The target is a Rieske domain-containing protein from Chytridiomycetes.

Target sequence: MTRSLTYFPAGRVSDYAVDTPATPTDPAQDDSEPFACKLITLPAPEPSPGSLVPLPAKKLAVFFRPDMGKFWAVNNICPHQGGSFAKGSLIDIEDFGIKWGVAVVCPLHSWSFHADNGECDRSRFVLDTHDVRVLSADGTTVEQKAGVIFSPDMSVEVSIEPKNKDVPGPRRDFGGVPLE

Starting nanobody, numbered sequentially rather than by an antibody scheme: QVQLVESGGGSVQAGGSLRLSCVASGDTSSIKTMGWFRQAPGKEREGVAALLVINQFPYYADSVKGRFTVSLDNAKNTVYLQMNSLKPEDTALYYCAASVRKNIRKDPRGNVDYWGQGTQVTVSA

This is the structural model for those sequences.
């Protein structure tokens, strides 16, 4: 069965201005590649039948690294203790001389989650990760890779459903409310 | 305080398969990462494959992706390396490695705390 994703607007490339890199929490980590981050609020989920209580909308932290020509989107709420990834950092990780990948780092306790598959560096928790696409003016998807320079008016879109639903492990988001 | 003992090395023709094993003993509860390095004659030791113990997430050097599989049997404190579609370029001394530290950002050699003695793998053309 072929799976397709539904996308939601996440602004334009120009909205992802690169900020000053976040200071790493590990003192051995002296340099980081610049990145940008924005919070995107997804549409609120449909309430359960018969319920009058609105469900909170999920927020995604959407990251952009110009050096890689690539975007990532993750649930903003750290499954450990509810920190906000929008206040965290995006880093490269190597272990045993082998690239683990690009990770989002929670600012509260410095837990790292793989930005593509959501797996954690020190627990069985899984972070929801979402697909990100970049569209040219004619609606064609633009490839994301190192060396690509996006036009500032290109659209950025995020998938409404996580792309990593099949990764096993507990997922917690504290009802969509960050600790702070 | 951790001992690592490799086995399963040997000689095989190109296209063949081998399975390496590494048994950990001692204070194994402290181990966070286990994996494999290799060193070919005249070359530097390089990481091949590793996994995080807590969730068994595997990661591989580009040169072995799709051919090698790393796995862990927690009950036996044993990490395996299944090597398929072997090439002469895979000829090397293979070392089991373990780390008690969390992932180390931007350290291309990794932070290995314990090494095995190595097991030879030879792949003939």
């Amino acid at each position: 069965m072929t799976r397709s994703l539904t996308y939601f607007p996440a602004g334009r490339v120009s909205d992802y201005a690169v900020d000053t890199p976040a200071t790493p929490t590990d003192p051995a980590q002296d340099d980081s590649e610049p990145f940008a981050c924005k919070l995107i609020t997804l549409p609120a989920p449909e309430p359960s039948p018969g319920s009058l209580v609105p469900l909170p909308a999920k927020k995604l932290a959407v990251f952009f690294r110009p050096d890689m020509g690539k975007f990532w989107a993750v649930n903003n709420i750290c499954p450990h203790q509810g920190g906000s990834f929008a206040k965290g950092s995006l880093i490269d990780i190597e272990d045993f001389g082998i690239k683990w990948g690009v990770a989002v780092v929670c600012p509260l306790h410095s837990w790292s989650f793989h930005a593509d598959n959501g797996e954690c560096d020190r627990s069985r928790f899984v972070l929801d990760t979402h697909d990100v696409r970049v569209l040219s003016a004619d609606g064609t998807t633009v490839e994301q890779k190192a060396g690509v320079i996006f036009s500032p008016d290109m659209s950025v879109e995020v998938s409404i459903e996580p792309k990593n639903k099949d990764v096993p492990g507990p997922r917690r988001d504290f009802g969509g409310v960050p600790l702070e | 305080q951790v001992q690592l003992v490799e086995s399963g090395g040997g000689s095989v023709q190109a296209g063949g398969s081998l399975r390496l094993s590494c048994v950990a003993s001692g204070d194994t509860s402290s181990i966070k990462t286990m994996g494999w390095f290799r060193q070919a004659p005249g070359k530097e030791r390089e990481g091949v494959a590793a996994l995080l113990v807590i969730n068994q997430f595997p990661y591989y050097a580009d040169s072995v992706k799709g051919r090698f599989t790393v796995s862990l049997d927690n009950a036996k404190n044993t990490v395996y390396l299944q090597m398929n579609s072997l090439k002469p370029e895979d000829t090397a001394l293979y070392y089991c490695a373990a780390s008690v530290r969390k992932n180390i950002r931007k350290d291309p050699r990794g932070n290995v705390d314990y090494w095995g003695q190595g097991t030879q793998v030879t792949v003939s053309a």

All structures and changes in binding described here are computed predictions, not laboratory measurements.

The first round swaps the binder's Ser99 to Ile in CDR3. Of the two, the starting design is the better predicted binder, and it remains the working design. Ser99 rests against the target's Phe96. Isoleucine could in principle suit an aromatic neighbour, but the variant has no reliable pose, so a poor fit of its branched side chain is only an inference.

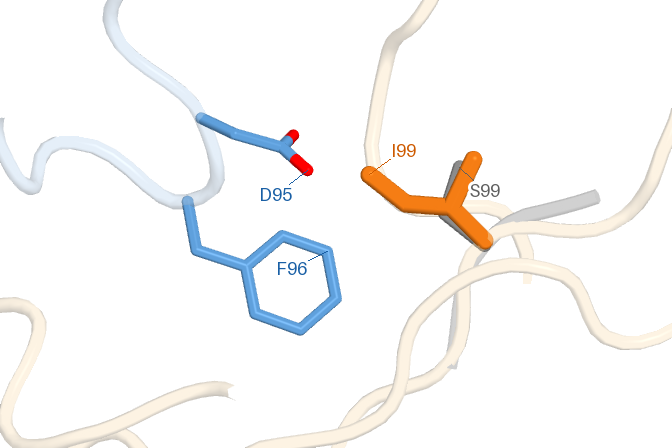
Ser99 to Ile, overlaid on the earlier pose near the target's Asp95 and Phe96, with the old side chain gray, the new one orange and target residues blue. Throughout, dashed lines are the polar contacts of just the one model drawn; the discussion ignores those that don't recur across predictions.

Round two swaps Gly35 to Phe in CDR1. According to the model, this likely diminishes binding greatly. Gly35 only grazes the target's Phe96, and the variant cannot be placed with confidence. There may be too little room here for another ring.

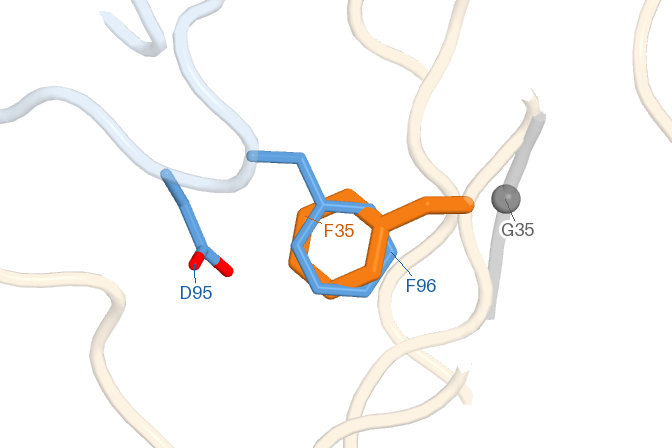
Gly35 to Phe, overlaid on the earlier pose near the target's Asp95 and Phe96.

In round three, Ile54 to Gln in CDR2 sharply lowers predicted affinity. Ile54 lies against the target's Arg122 and Ser123, while the contacts of glutamine are uncertain. Even polar residues offer carbon surfaces for packing, which isoleucine may cover better than a flexible amide side chain does.

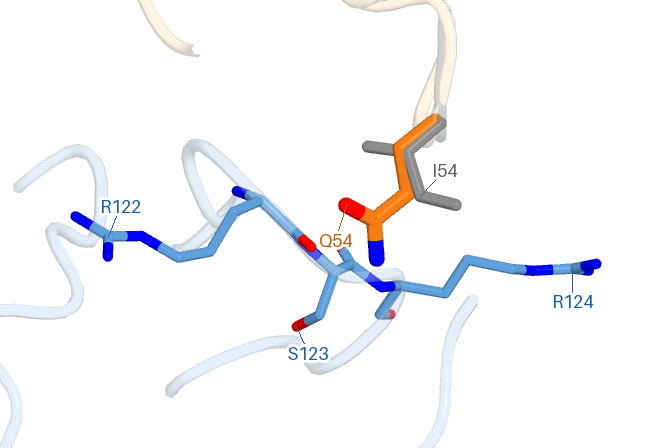
Ile54 to Gln, overlaid on the earlier pose near the target's Arg122, Ser123 and Arg124.

Round four swaps Ala50 to Trp in CDR2. Between this variant and the working design, the latter is by far the better predicted binder. The methyl group of Ala50 meets the target's Phe96, and no dependable pose emerges with tryptophan. As at position 35, a large ring probably crowds the space that Phe96 occupies.

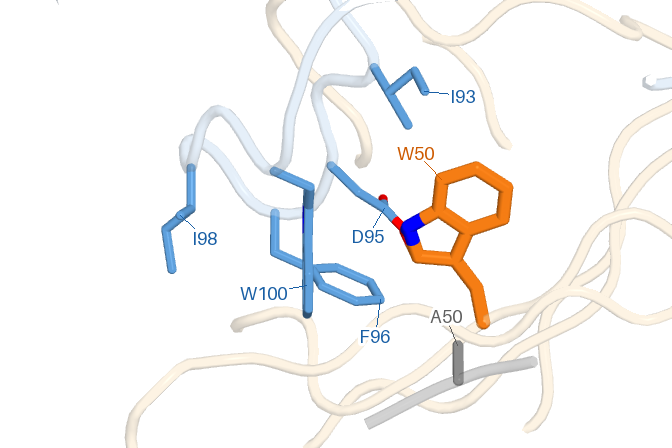
Ala50 to Trp, with the target's Ile93, Asp95, Phe96, Ile98 and Trp100.

Round five swaps Tyr59 to Val in CDR2, which the model suggests weakens binding. Tyr59 hydrogen-bonds to the target's Asp95 and lies against that residue, Ile98 and Trp100. The variant's placement is unclear, but valine has no hydroxyl and probably lacks the reach to replace these contacts.

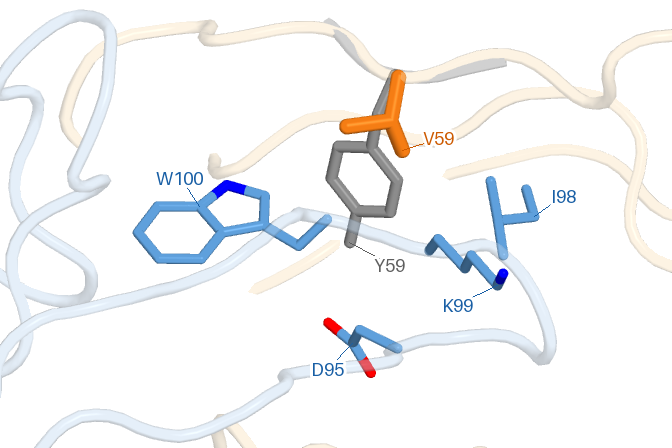
Tyr59 to Val, overlaid on the earlier pose near the target's Asp95, Ile98, Lys99 and Trp100.

In round six, Lys102 to Tyr in CDR3 causes a large drop in predicted affinity. Lys102 sits near the target's Arg122, so removing its positive charge might have relieved repulsion. The variant has no trustworthy pose, and the contacts do not explain the loss.

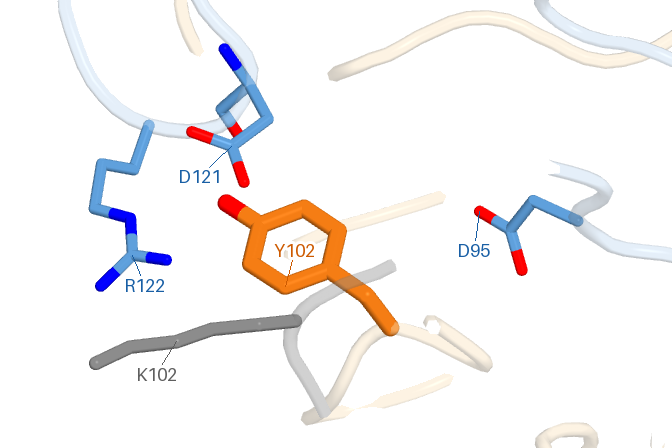
Lys102 to Tyr, overlaid on the earlier pose near the target's Asp95, Asp121 and Arg122.

Round seven swaps Ser99 to Arg in CDR3. Of the two designs, the variant is the better predicted binder, and it becomes the working design. Arg99 keeps the contact with the target's Phe96 and adds a salt bridge to Asp95. Elsewhere, the binder's Lys102 is no longer close to the target's Arg122. A slender chain with a positive tip plausibly suits this pairing of aromatic and acidic residues in a way that isoleucine cannot.

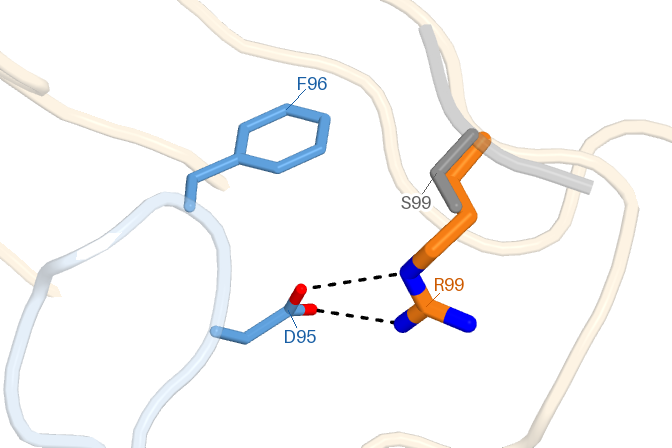
Ser99 to Arg, with the target's Asp95 and Phe96.

Round eight combines Thr33 to Lys in CDR1, Ile54 to Tyr in CDR2 and Pro108 to Ser in CDR3. The model indicates that binding is likely much weaker, and the set is dropped. In the working design, Thr33 hydrogen-bonds to the target's Asp95 and touches Phe96, Ile54 lies along the target's Arg122 to Arg124, and Pro108 brushes the target's Glu94. The new contacts are unresolved, and no single swap can be blamed.

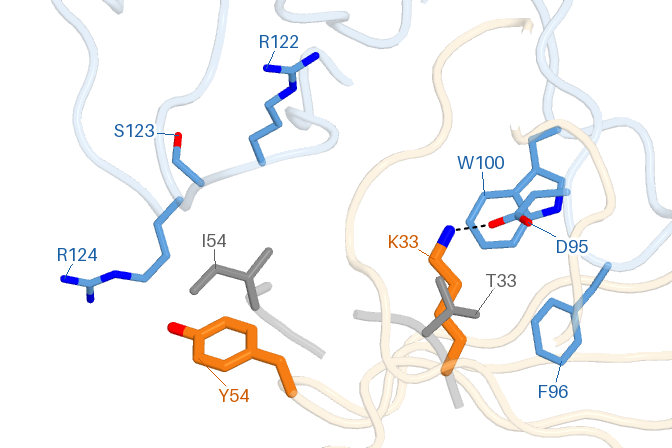
Thr33 to Lys and Ile54 to Tyr, with the target's Asp95, Phe96, Trp100 and Arg122 through Arg124.

In round nine, Ala98 to Val in CDR3 lowers predicted affinity and is not kept. Both residues make only marginal contact with the target's Phe96, but the variant loses a contact between the binder's Arg105 and the target's Ile93. The added bulk may act indirectly by shifting the loop.

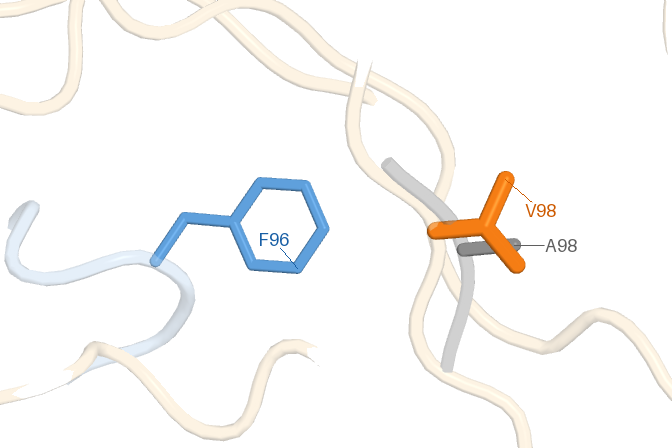
Ala98 to Val, with the target's Phe96.

Round ten combines Leu52 to Trp and Gln56 to Gly in CDR2 with Arg105 to Lys in CDR3. Set against the working design, the variant is the better predicted binder, and all three swaps carry forward. Trp52 retains leucine's contacts with the target's Trp100 and Asp121 and extends to Ile93 and Cys120. Position 56 has no consistent target contact before or after, and Lys105 meets the target's Ile91 where arginine met Ile93.

Nearby, the binder's Ala50 gains contact with the target's Trp100, Arg99 settles against the target's Asp95, and Ile104 forms a main-chain hydrogen bond with the target's Glu94. The binder's Tyr59 lets go of Asp95 and Ile98. Broader coverage by the indole ring is a plausible source of the gain, but no variant isolates it.

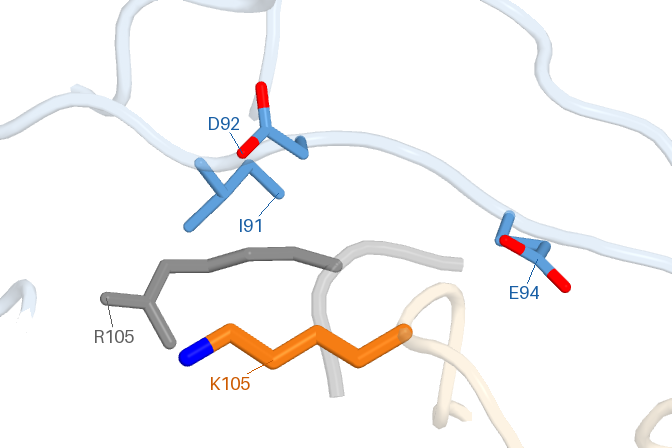
Arg105 to Lys, with the earlier binder overlaid on the new pose near the target's Ile91, Asp92 and Glu94.

Round eleven swaps Asn55 to Leu in CDR2. By the model's account this likely enhances binding, and the variant becomes the working design. Leucine stays against the target's Glu119 but gives up asparagine's hydrogen bonds to that residue and the Cys120 backbone. The binder's Trp52, Ile54 and Phe57 gain contacts with the target's Glu119, Arg124 and Val167, respectively. In CDR3, Ile104 loses its contact with the target's Ile93 and its bond to Glu94, and Lys105 leaves the target's Ile91. Wider packing across CDR2 appears to outweigh these losses.

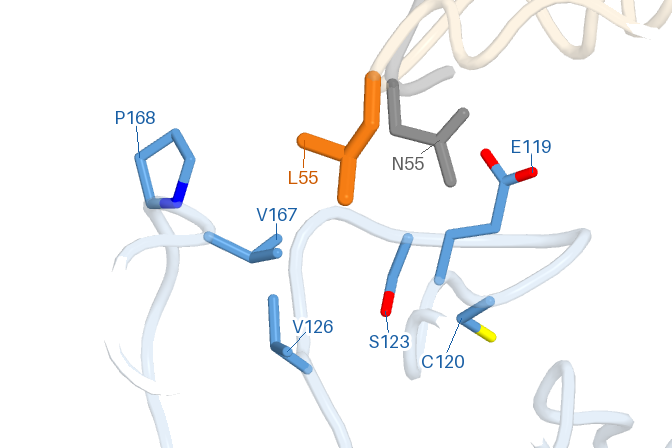
Asn55 to Leu, with the target's Glu119, Cys120, Ser123, Val126, Val167 and Pro168.

In round twelve, Ile54 to Ala in CDR2 greatly reduces predicted affinity. Ile54 spans the target's Arg122, Ser123 and Arg124, and the alanine variant finds no convincing pose. Together with the glutamine result, this suggests that the position needs both bulk and hydrophobicity.

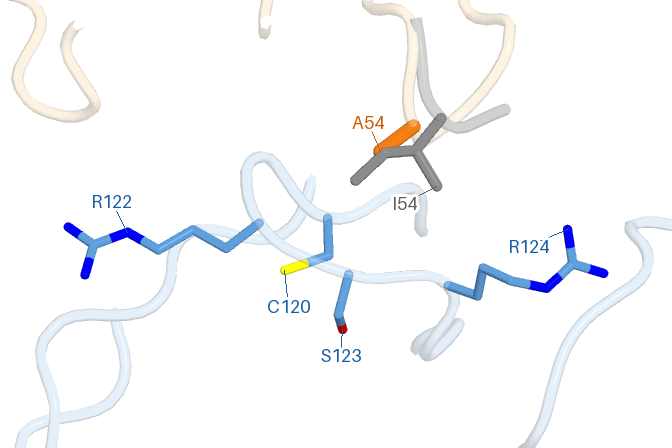
Ile54 to Ala, overlaid on the earlier pose near the target's Cys120 and Arg122 through Arg124.

Round thirteen swaps Gly56 to Leu in CDR2. Of the pair, the working design is expected to bind far better. Gly56 only skims the target's Glu119, and the variant's contacts cannot be assigned. Leucine may disturb the loop's present shape, although earlier designs accommodate glutamine here, so size alone is a doubtful explanation.

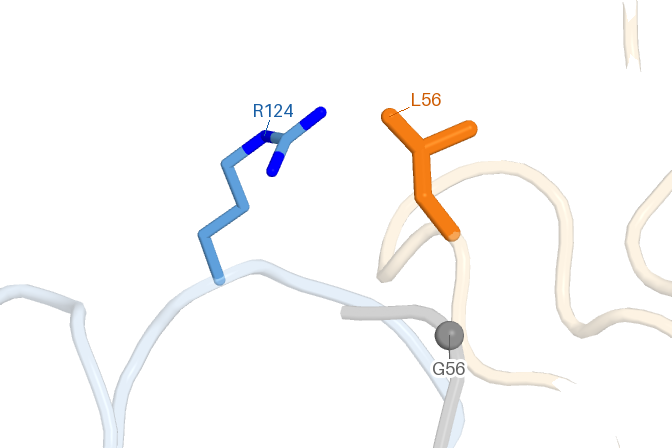
Gly56 to Leu, with the target's Arg124.

Round fourteen swaps Asp107 to Gly in CDR3. The model points to little or no effect on binding, and the working design keeps aspartate. Asp107 has no stable contact with the target, and glycine only brushes its Glu94 and Gly97, consistent with a peripheral position.

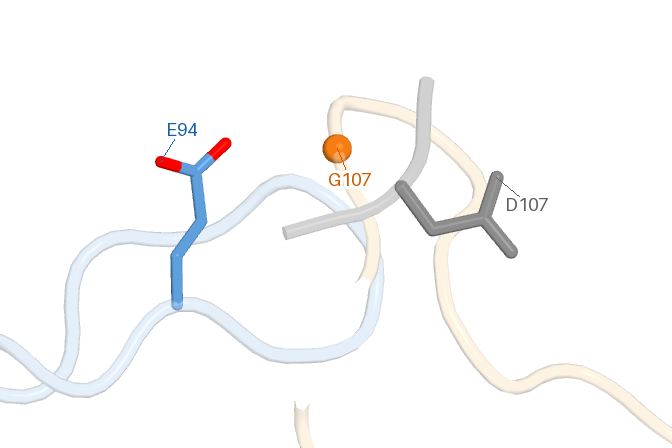
Asp107 to Gly, with the target's Glu94.

In round fifteen, Tyr59 to Trp in CDR2 lowers predicted affinity steeply. Tyr59 now rests on the target's Trp100 and His114 and hydrogen-bonds to His114, Asn117 and Glu119. The variant's pose is uncertain, but a larger ring without a hydroxyl probably cannot reproduce this network.

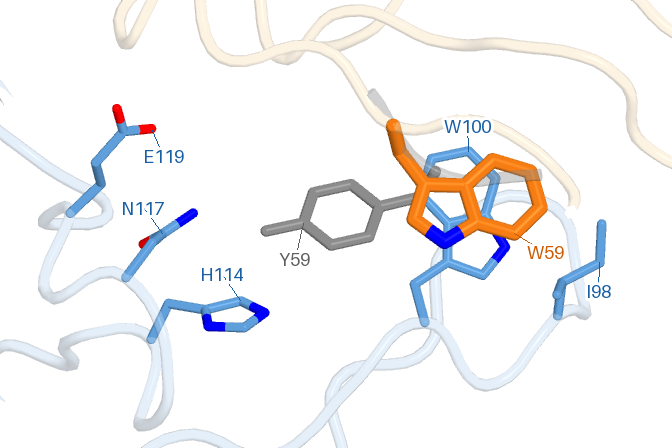
Tyr59 to Trp, with the target's Ile98, Trp100, His114, Asn117 and Glu119.

Round sixteen combines Ala50 to Val and Leu51 to Lys in CDR2 with Arg99 to Lys in CDR3. Of the two, the working design is much the stronger predicted binder, and it stands. Ala50 contacts the target's Phe96 and Trp100, Leu51 lightly touches Trp100, and Arg99 pairs with Asp95 while lying against Phe96. The variant is not reliably positioned. Crowding, a poorly placed charge or an altered salt bridge could each contribute, but their effects cannot be separated.

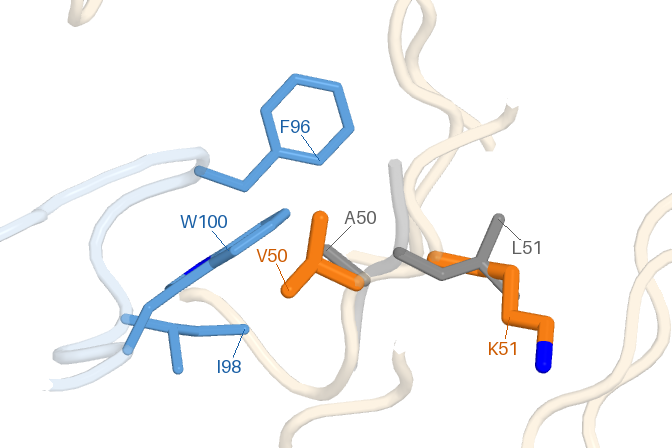
Ala50 to Val and Leu51 to Lys, overlaid on the earlier pose near the target's Phe96, Ile98 and Trp100.

The best design overall comes from round eleven and carries Leu52 to Trp, Asn55 to Leu, Gln56 to Gly, Ser99 to Arg and Arg105 to Lys. It is predicted to bind far better than the starting nanobody, with a confidently modelled interface.

Final sequence: QVQLVESGGGSVQAGGSLRLSCVASGDTSSIKTMGWFRQAPGKEREGVAALWVILGFPYYADSVKGRFTVSLDNAKNTVYLQMNSLKPEDTALYYCAARVRKNIKKDPRGNVDYWGQGTQVTVSA

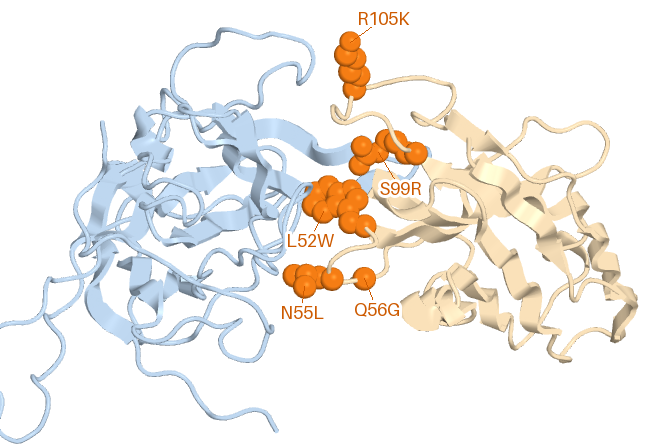
The whole final complex, with the target pale blue, the binder pale orange and side chains that differ from the start as orange spheres.

The predictions favor a binder that surrounds the target's Phe96 without crowding it. The binder's Thr33, Phe37, Ala50, Ala97, Arg99 and Val112 pack around that residue, while Gly110 forms a main-chain hydrogen bond with it. The target's adjacent Asp95 is well served by a long, positive arginine at position 99 and by hydrogen-bond donors at positions 33 and 52.

In CDR2, they favor broad aromatic and aliphatic packing. Trp52, introduced only alongside other swaps, covers the target's Ile93, Trp100 and Glu119 through Asp121. A sizeable hydrophobic side chain suits position 54, against the target's Arg122 through Arg124, and leucine is preferred over asparagine at position 55. Phe57 lies against the target's Asn117, Glu119 and Val167, and Tyr59 supplies both a ring for packing and a hydroxyl for hydrogen bonding.

They disfavor large rings at binder positions 35 and 50, valine at 98, isoleucine at 99, alanine or glutamine at 54, leucine at 56, and valine or tryptophan at 59. Tyrosine at 102 also fares poorly in the model, so removing an apparent charge repulsion does not assure a predicted gain.